The most distinctive feature of this site is a lone arginine near the target's N-terminus, a positive charge beside a mostly nonpolar strand surface. The target is a C1q domain-containing protein from unclassified Picosynechococcus, and the binder is a 63-residue minibinder that meets it with its second and third helices. Structures and outcomes here are all computed, not measured, and real binding may differ.

Target sequence: MLRGLIKPDGTIYSGSGFTSRKISTGLYEITFSTRFADHPAVIATQDFPNTVNSSGGDTRDNAVVVDISQRKCRIKCGGGSGSASDRYFSFLAIGLR
Starting binder, the first reference: SSERRAINKMVQLLAVEFGLSKEEVRELRAFFVEFRRSNPGMSNQAMLQKVRAVFEKAERMKQ

Co-folded model of the target and the binder:
């Protein structure tokens, strides 16, 4: 089980057991330091700790898990228009070791 | 605080249900703190059910 909080620039705010990078606007890759034995289950949510006003928090803002493997996953963040946008997000990945 | 107690209760329920290790409990608690912060209007039950669904999905993938 891994969890993390990722900054809009793709760097890690908190969490361990993985590395993180921004691939393109709103698209992030989380690489697990230790491979899962099976395809993990992943949840992601946009996180607005002290940095986003009410206009950034509408229900259309979302973090979508767009790829999962034993070694990595990709998270795509978007704004209210559906356009890819850089955001803080948190994730939880659960699988067998 | 009452928020901390609620988070600890949710973590304990999942730890019992899914047999979580001490390290997994620590990581899960940290995630719930972050999840609450990013979703301040979400009820404790809704938070629990969303996270529980991730554990259930992981279990089904083993089948």
């Amino acid at each position: 089980m891994l969890r993390g909080l990722i900054k809009p620039d793709g760097t890690i705010y908190s969490g361990s057991g993985f590395t993180s990078r921004k691939i393109s606007t709103g698209l992030y890759e989380i690489t697990f330091s230790t491979r899962f034995a099976d395809h993990p289950a992943v949840i992601a949510t946009q996180d607005f700790p002290n940095t986003v006003n009410s206009s950034g928090g509408d229900t259309r803002d979302n973090a979508v898990v767009v790829d999962i493997s034993q070694r990595k996953c990709r998270i795509k963040c978007g704004g209210g228009s559906g356009s890819a946008s850089d955001r803080y997000f948190s994730f939880l990945a659960i699988g067998l070791r | 605080s009452s928020e901390r107690r609620a988070i600890n209760k949710m973590v304990q329920l999942l730890a019992v249900e899914f047999g979580l290790s001490k390290e997994e409990v620590r990581e899960l608690r940290a995630f719930f703190v972050e999840f609450r912060r990013s979703n301040p209007g979400m009820s404790n039950q809704a938070m629990l059910q969303k996270v529980r669904a991730v554990f259930e999905k992981a279990e089904r993938m083993k089948q």

The arginine is the target's R3. In the starting model the binder's E27 pairs with it through opposite charge, while the binder's F31 covers R3, I43, S90, F91 and L92. On helix 3, the binder's V54 and F55 lie against target residues that include A41, I43, I94 and M1. At the far end of helix 2, the binder's N39 hydrogen-bonds to the target's T45.

Provided E to A at position 34 is present, the binder's predicted hold on the target will tighten. This helix 2 residue starts as a glutamate that only grazes the target's L5, D47 and S90; the alanine keeps just a light touch on S90. The glutamate and D47 are both acidic, so removing one of two like charges may be what helps. The binder's F31 also gains contact with the target's T45. The substitution enters the reference.

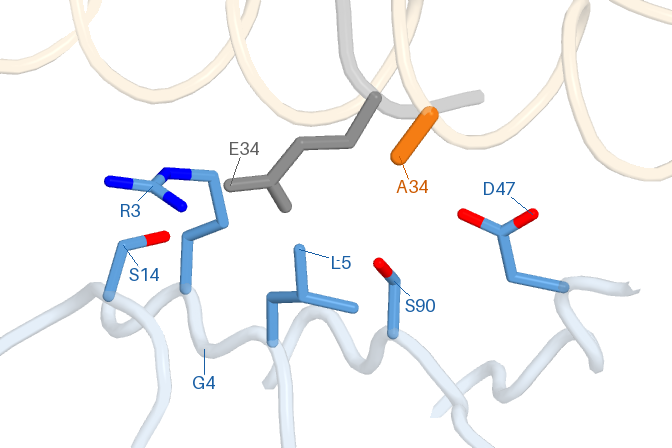
E to A at position 34, old side chain gray and new one orange, with the target's R3, G4, L5, S14, D47 and S90 in blue. The close-ups each come from a single predicted structure, whose polar contacts are dashed; the text counts only contacts that most of the models share.

Entry — E to M at position 27, binder against the target: no predicted change from the running best. On helix 2, E27 packs against the target's R3 and forms a salt bridge with it. Methionine gives up the charge pair but reaches the target's M1, L2 and R3, while the binder's F31 loses its contact with R3. Added nonpolar contact may roughly offset the lost charge. The reference keeps E27.

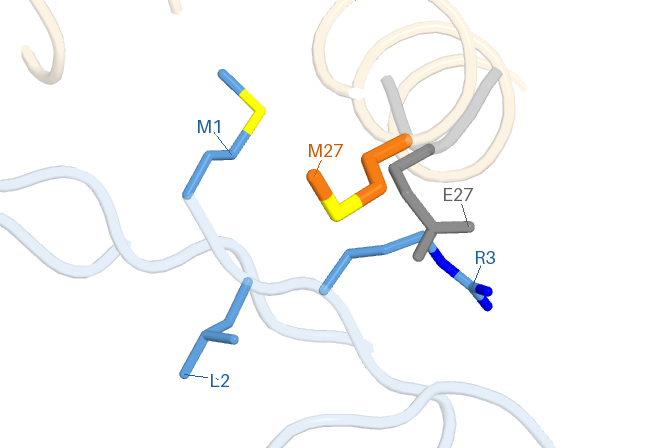
E to M at position 27, with the target's M1, L2 and R3.

Tagged F to L at position 32 and F to L at position 55; the binder now binds the target far less readily, by prediction. F32, on helix 2, has no steady contact with the target, whereas F55, on helix 3, packs against the target's M1 and I94. Neither leucine settles into a dependable position in the model. Both substitutions replace an aromatic ring with a smaller side chain, which may cost packing, but the pair cannot be separated. Neither is kept.

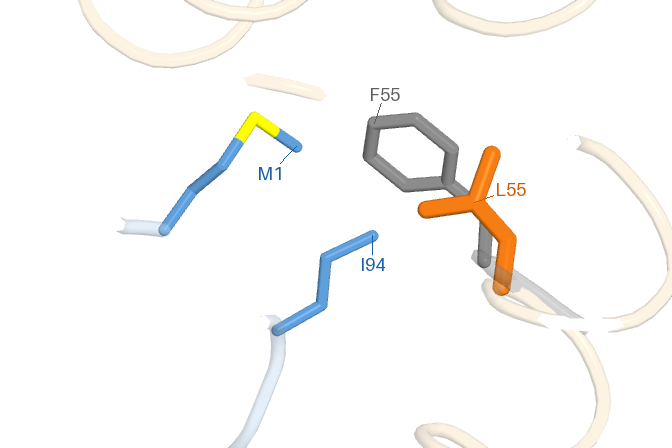
F to L at position 55, with the target's M1 and I94.

Provided Y replaces E at position 27, the binder's predicted hold on the target will loosen. The glutamate's salt bridge and packing with the target's R3 are the contacts at stake, and the model gives no reliable placement for the tyrosine. Losing the charge is not explanation enough, since methionine loses it too and comes out level. The bulk of the aromatic ring may suit this spot poorly. The reference still carries E27.

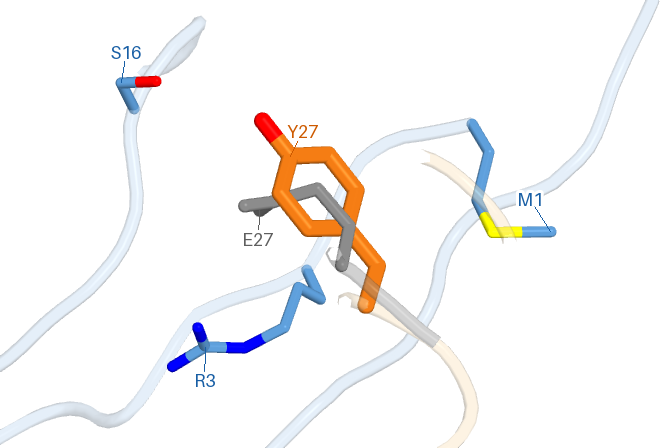
E to Y at position 27, with the target's M1, R3 and S16.

Entry — E to L at position 27, binder against the target: predicted to be level with the running best. Leucine drops the salt bridge to the target's R3 but still packs on R3 and adds M1. As with methionine, the binder's F31 lets go of R3. A flexible nonpolar side chain again seems able to stand in for the charged one, without a predicted gain. The reference is unchanged.

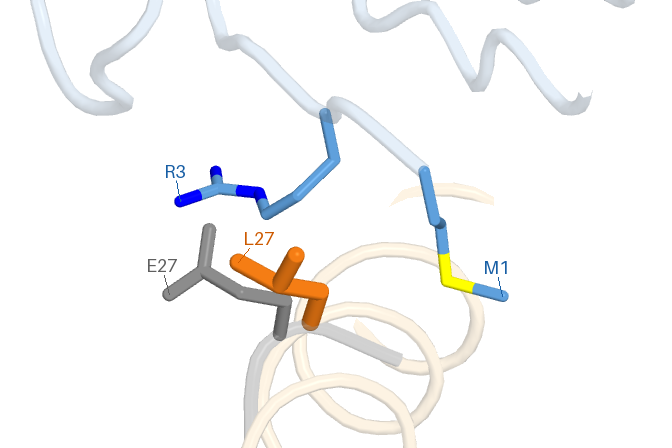
E to L at position 27, with the target's M1 and R3.

Tagged E to A at position 27 and F to Y at position 55; the binder is now predicted to bind the target much less readily. The reference has E27 paired with the target's R3 and F55 packed on the target's M1 and I94. In this variant neither new side chain can be placed with confidence. Tyrosine brings a polar hydroxyl to a nonpolar contact, and alanine is too short to replace much of the glutamate's reach; either could contribute, and the variant does not say which. Both are set aside.

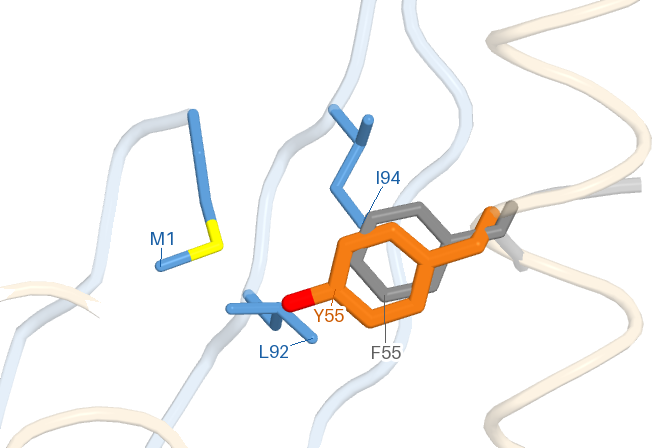
F to Y at position 55, with the target's M1, L92 and I94.

Provided A to L at position 30 and K to M at position 62 are present, the binder's predicted hold on the target will tighten. On helix 2, A30 packs against the target's R3, and the larger leucine does the same. On helix 3, K62 packs against the target's L96, and methionine extends that contact to G95. More nonpolar surface at the edges of the interface may help, though the credit cannot be divided between the two. Both join the reference, alongside A34.

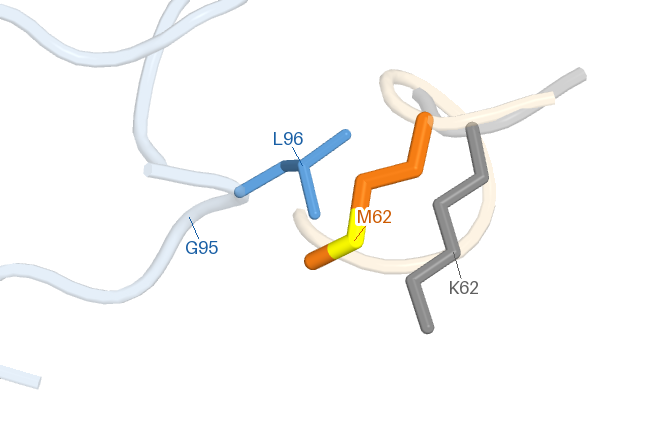
K to M at position 62, with the target's G95 and L96.

Entry — K to Y at position 50, binder against the target: a predicted regression from the running best. This helix 3 position only brushes the target's I43, with lysine or with tyrosine. The visible change is next door, where the binder's F35 loses its packing on that same I43. That loss may account for part of the result, but the contacts do not fully explain it. The reference keeps K50.

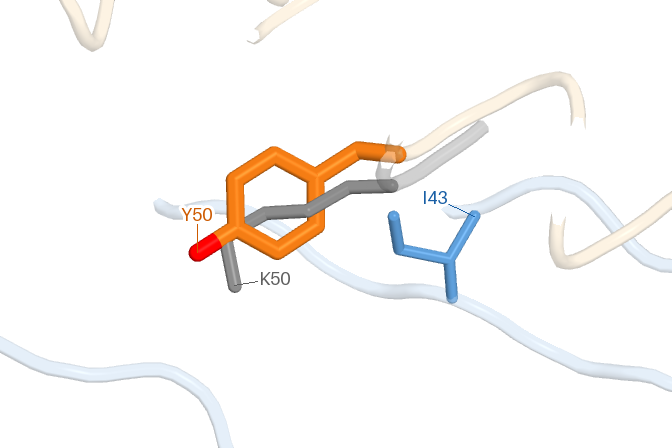
K to Y at position 50, with the target's I43.

Tagged A to L at position 34 and M to L at position 61; the binder now binds the target far less readily in the prediction. A34 packs lightly sized against the target's D47, and leucine spreads onto L5, D47 and S90. On helix 3, M61 packs on the target's H39, while leucine makes only glancing contact with the target's D38, H39 and P40. The binder's S38 also loses a hydrogen bond to the backbone of D47. Greater bulk at position 34 may be unwelcome despite its extra contacts, but the two substitutions are not isolated. The reference keeps A34 and M61.

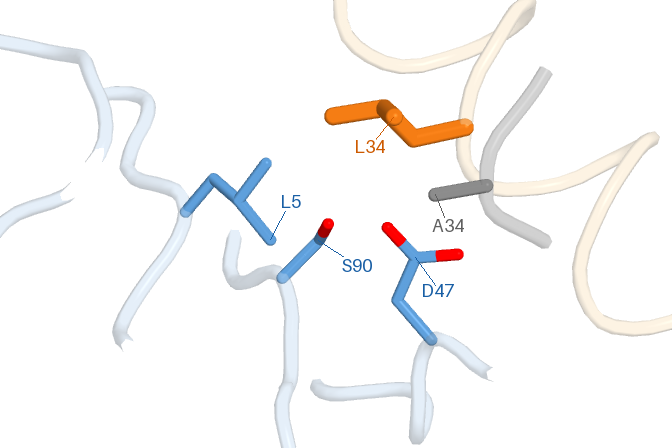
A to L at position 34, with the target's L5, D47 and S90.

Provided V to F at position 54 is present, the binder's predicted hold on the target will loosen. V54, on helix 3, packs on the target's A41, I43 and I94. Phenylalanine keeps all three and adds V42 and L92, and the binder's M61 gains A41. Against that, the binder's F35 loses I43 and its K57 loses A41. The larger ring may be winning its contacts at its neighbors' expense. Valine stays.

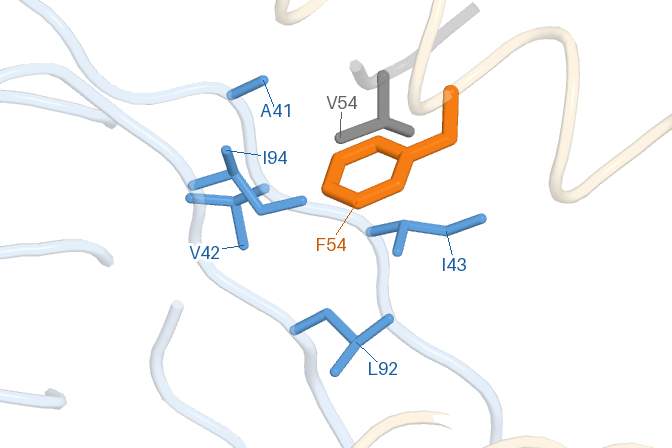
V to F at position 54, with the target's A41, V42, I43, L92 and I94.

Entry — S to G at position 38, binder against the target: a predicted improvement on the running best. At the end of helix 2, the serine side chain hydrogen-bonds to the backbone of the target's Q46 and D47. Glycine has no such side chain, yet its own backbone hydrogen-bonds to Q46. The contact list, if anything, shrinks, so it does not explain the gain; glycine's small size may ease the fit here. G38 enters the reference.

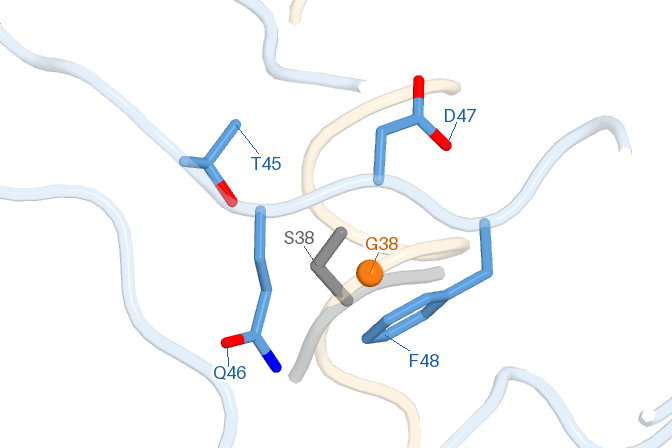
S to G at position 38, with the target's T45, Q46, D47 and F48.

Tagged E to P at position 24; the binder is predicted to bind the target as before. E24 sits near the start of helix 2 and packs against the target's M1, which proline merely grazes. M1 is nonpolar and offers the glutamate's charge no partner, so the weakened contact may matter little. The reference keeps E24.

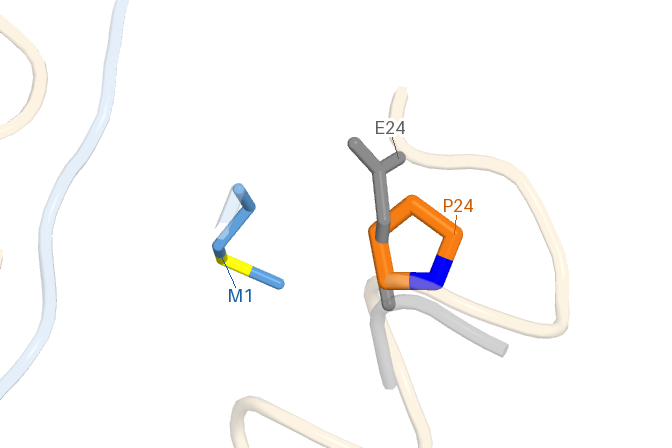
E to P at position 24, with the target's M1.

Provided W replaces V at position 54, the binder's predicted hold on the target will loosen greatly. Tryptophan touches the target's A41, V42, I43, L92 and I94 and adds a hydrogen bond to the backbone of V42. The binder's M61 and M62 also gain contacts, with A41 and G95. Yet three neighbors lose theirs: F31 with R3, F35 with I43 and A58 with I94. Size looks like the likely problem, as phenylalanine also does worse here, though less severely. V54 remains in the reference.

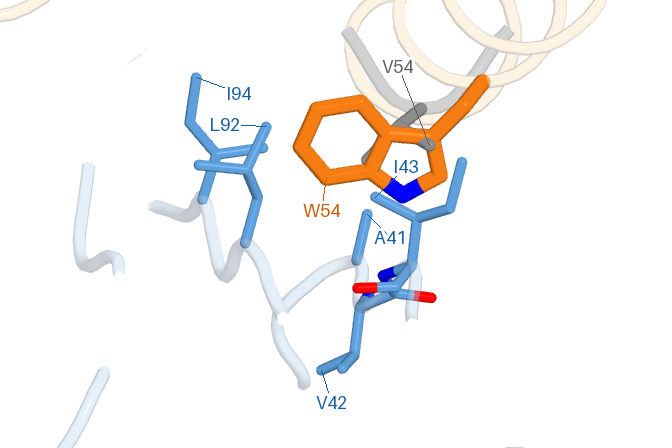
V to W at position 54, with the target's A41, V42, I43, L92 and I94.

Entry — E to D at position 24 and R to I at position 37, binder against the target: a regression from the running best, as modelled. Aspartate still packs on the target's M1. The larger change is at R37, on helix 2, which forms a salt bridge with the target's D47 and packs on P49; isoleucine only skims D47 and F48. The binder's G38 also loses its backbone hydrogen bond to Q46. An uncharged side chain cannot pair with D47, a plausible cause, though the two substitutions arrive together. Neither is kept.

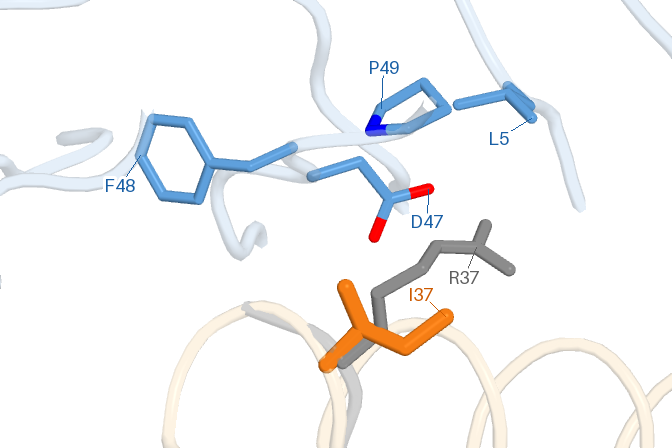
R to I at position 37, with the target's L5, D47, F48 and P49.

Tagged L to W at position 30 and N to P at position 39; the binder now binds the target far less readily, according to the model. L30 packs on the target's R3, and N39, in the loop after helix 2, hydrogen-bonds to the target's T45. The model is unsure where either replacement goes. Proline's side chain is nonpolar, so a lost polar partner for T45 may contribute, but the tryptophan could be equally responsible. The reference keeps L30 and N39.

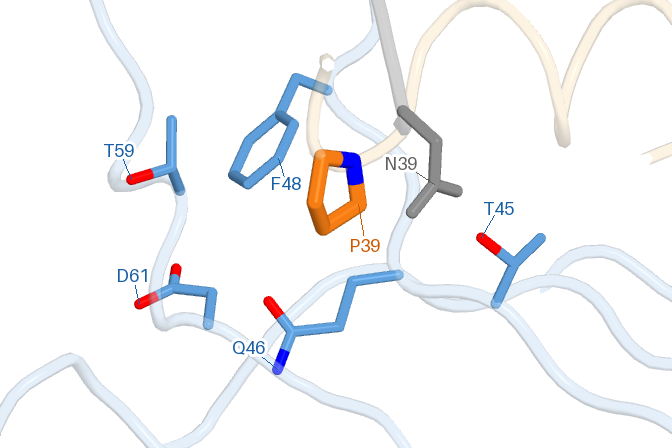
N to P at position 39, with the target's T45, Q46, F48, T59 and D61.

Provided E to I at position 27 and M to S at position 62 are present, the binder's predicted hold on the target will tighten. Isoleucine gives up the salt bridge and packs on the target's M1 and R3; serine, like methionine, packs on L96. The binder's F31 loses its contact with R3. Isoleucine's contacts match those of leucine, which came out level in an earlier reference, so they do not explain the gain. It may depend on the serine or on the combination. Both substitutions are carried forward.

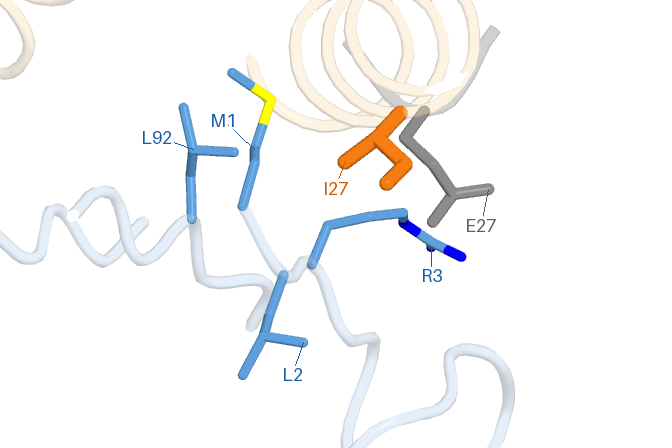
E to I at position 27, with the target's M1, L2, R3 and L92.

This last variant is the overall best, predicted to bind far better than the starting design. It carries I27, L30, A34, G38 and S62.

Final binder: SSERRAINKMVQLLAVEFGLSKEEVRILRLFFVAFRRGNPGMSNQAMLQKVRAVFEKAERMSQ

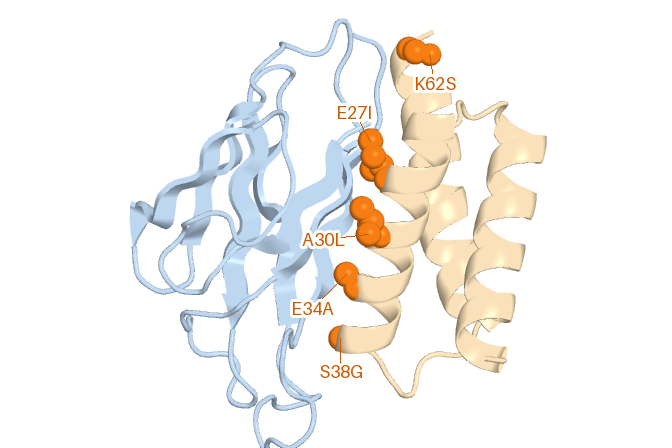
The whole final complex, target pale blue and binder pale orange, with the side chains that differ from the start shown as orange spheres.

Taken together, the predictions favor a nonpolar core with a few well-placed polar contacts around it. At the core, the binder's F31 covers the target's I43, T45, S90, F91 and L92, and F35 packs on I43 and T45; neither is tested directly. V54 calls for a modest side chain, since both larger aromatics there are predicted to do worse despite touching more of the target. F55 packs on M1 and I94, and keeping its phenylalanine is the cautious choice, though leucine and tyrosine were each tried only alongside another substitution.

Near the target's R3, a salt bridge appears dispensable. At position 27, methionine and leucine match glutamate and isoleucine appears in the best design, whereas tyrosine is disfavored. Leucine at position 30 also belongs to a favored combination. Position 34 favors a small, uncharged side chain over glutamate, with a less certain warning against leucine.

Around the target's D47, the predictions lean toward keeping R37 for its opposite charge, and they favor glycine at position 38. N39 is worth keeping for its hydrogen bond to T45, although its only test is a paired one. At the edge, position 62 tolerates change, with methionine and serine both appearing in favored pairs. The broadest caution comes from position 54: a substitution that adds contacts of its own can still be predicted to weaken the whole if neighboring residues lose theirs.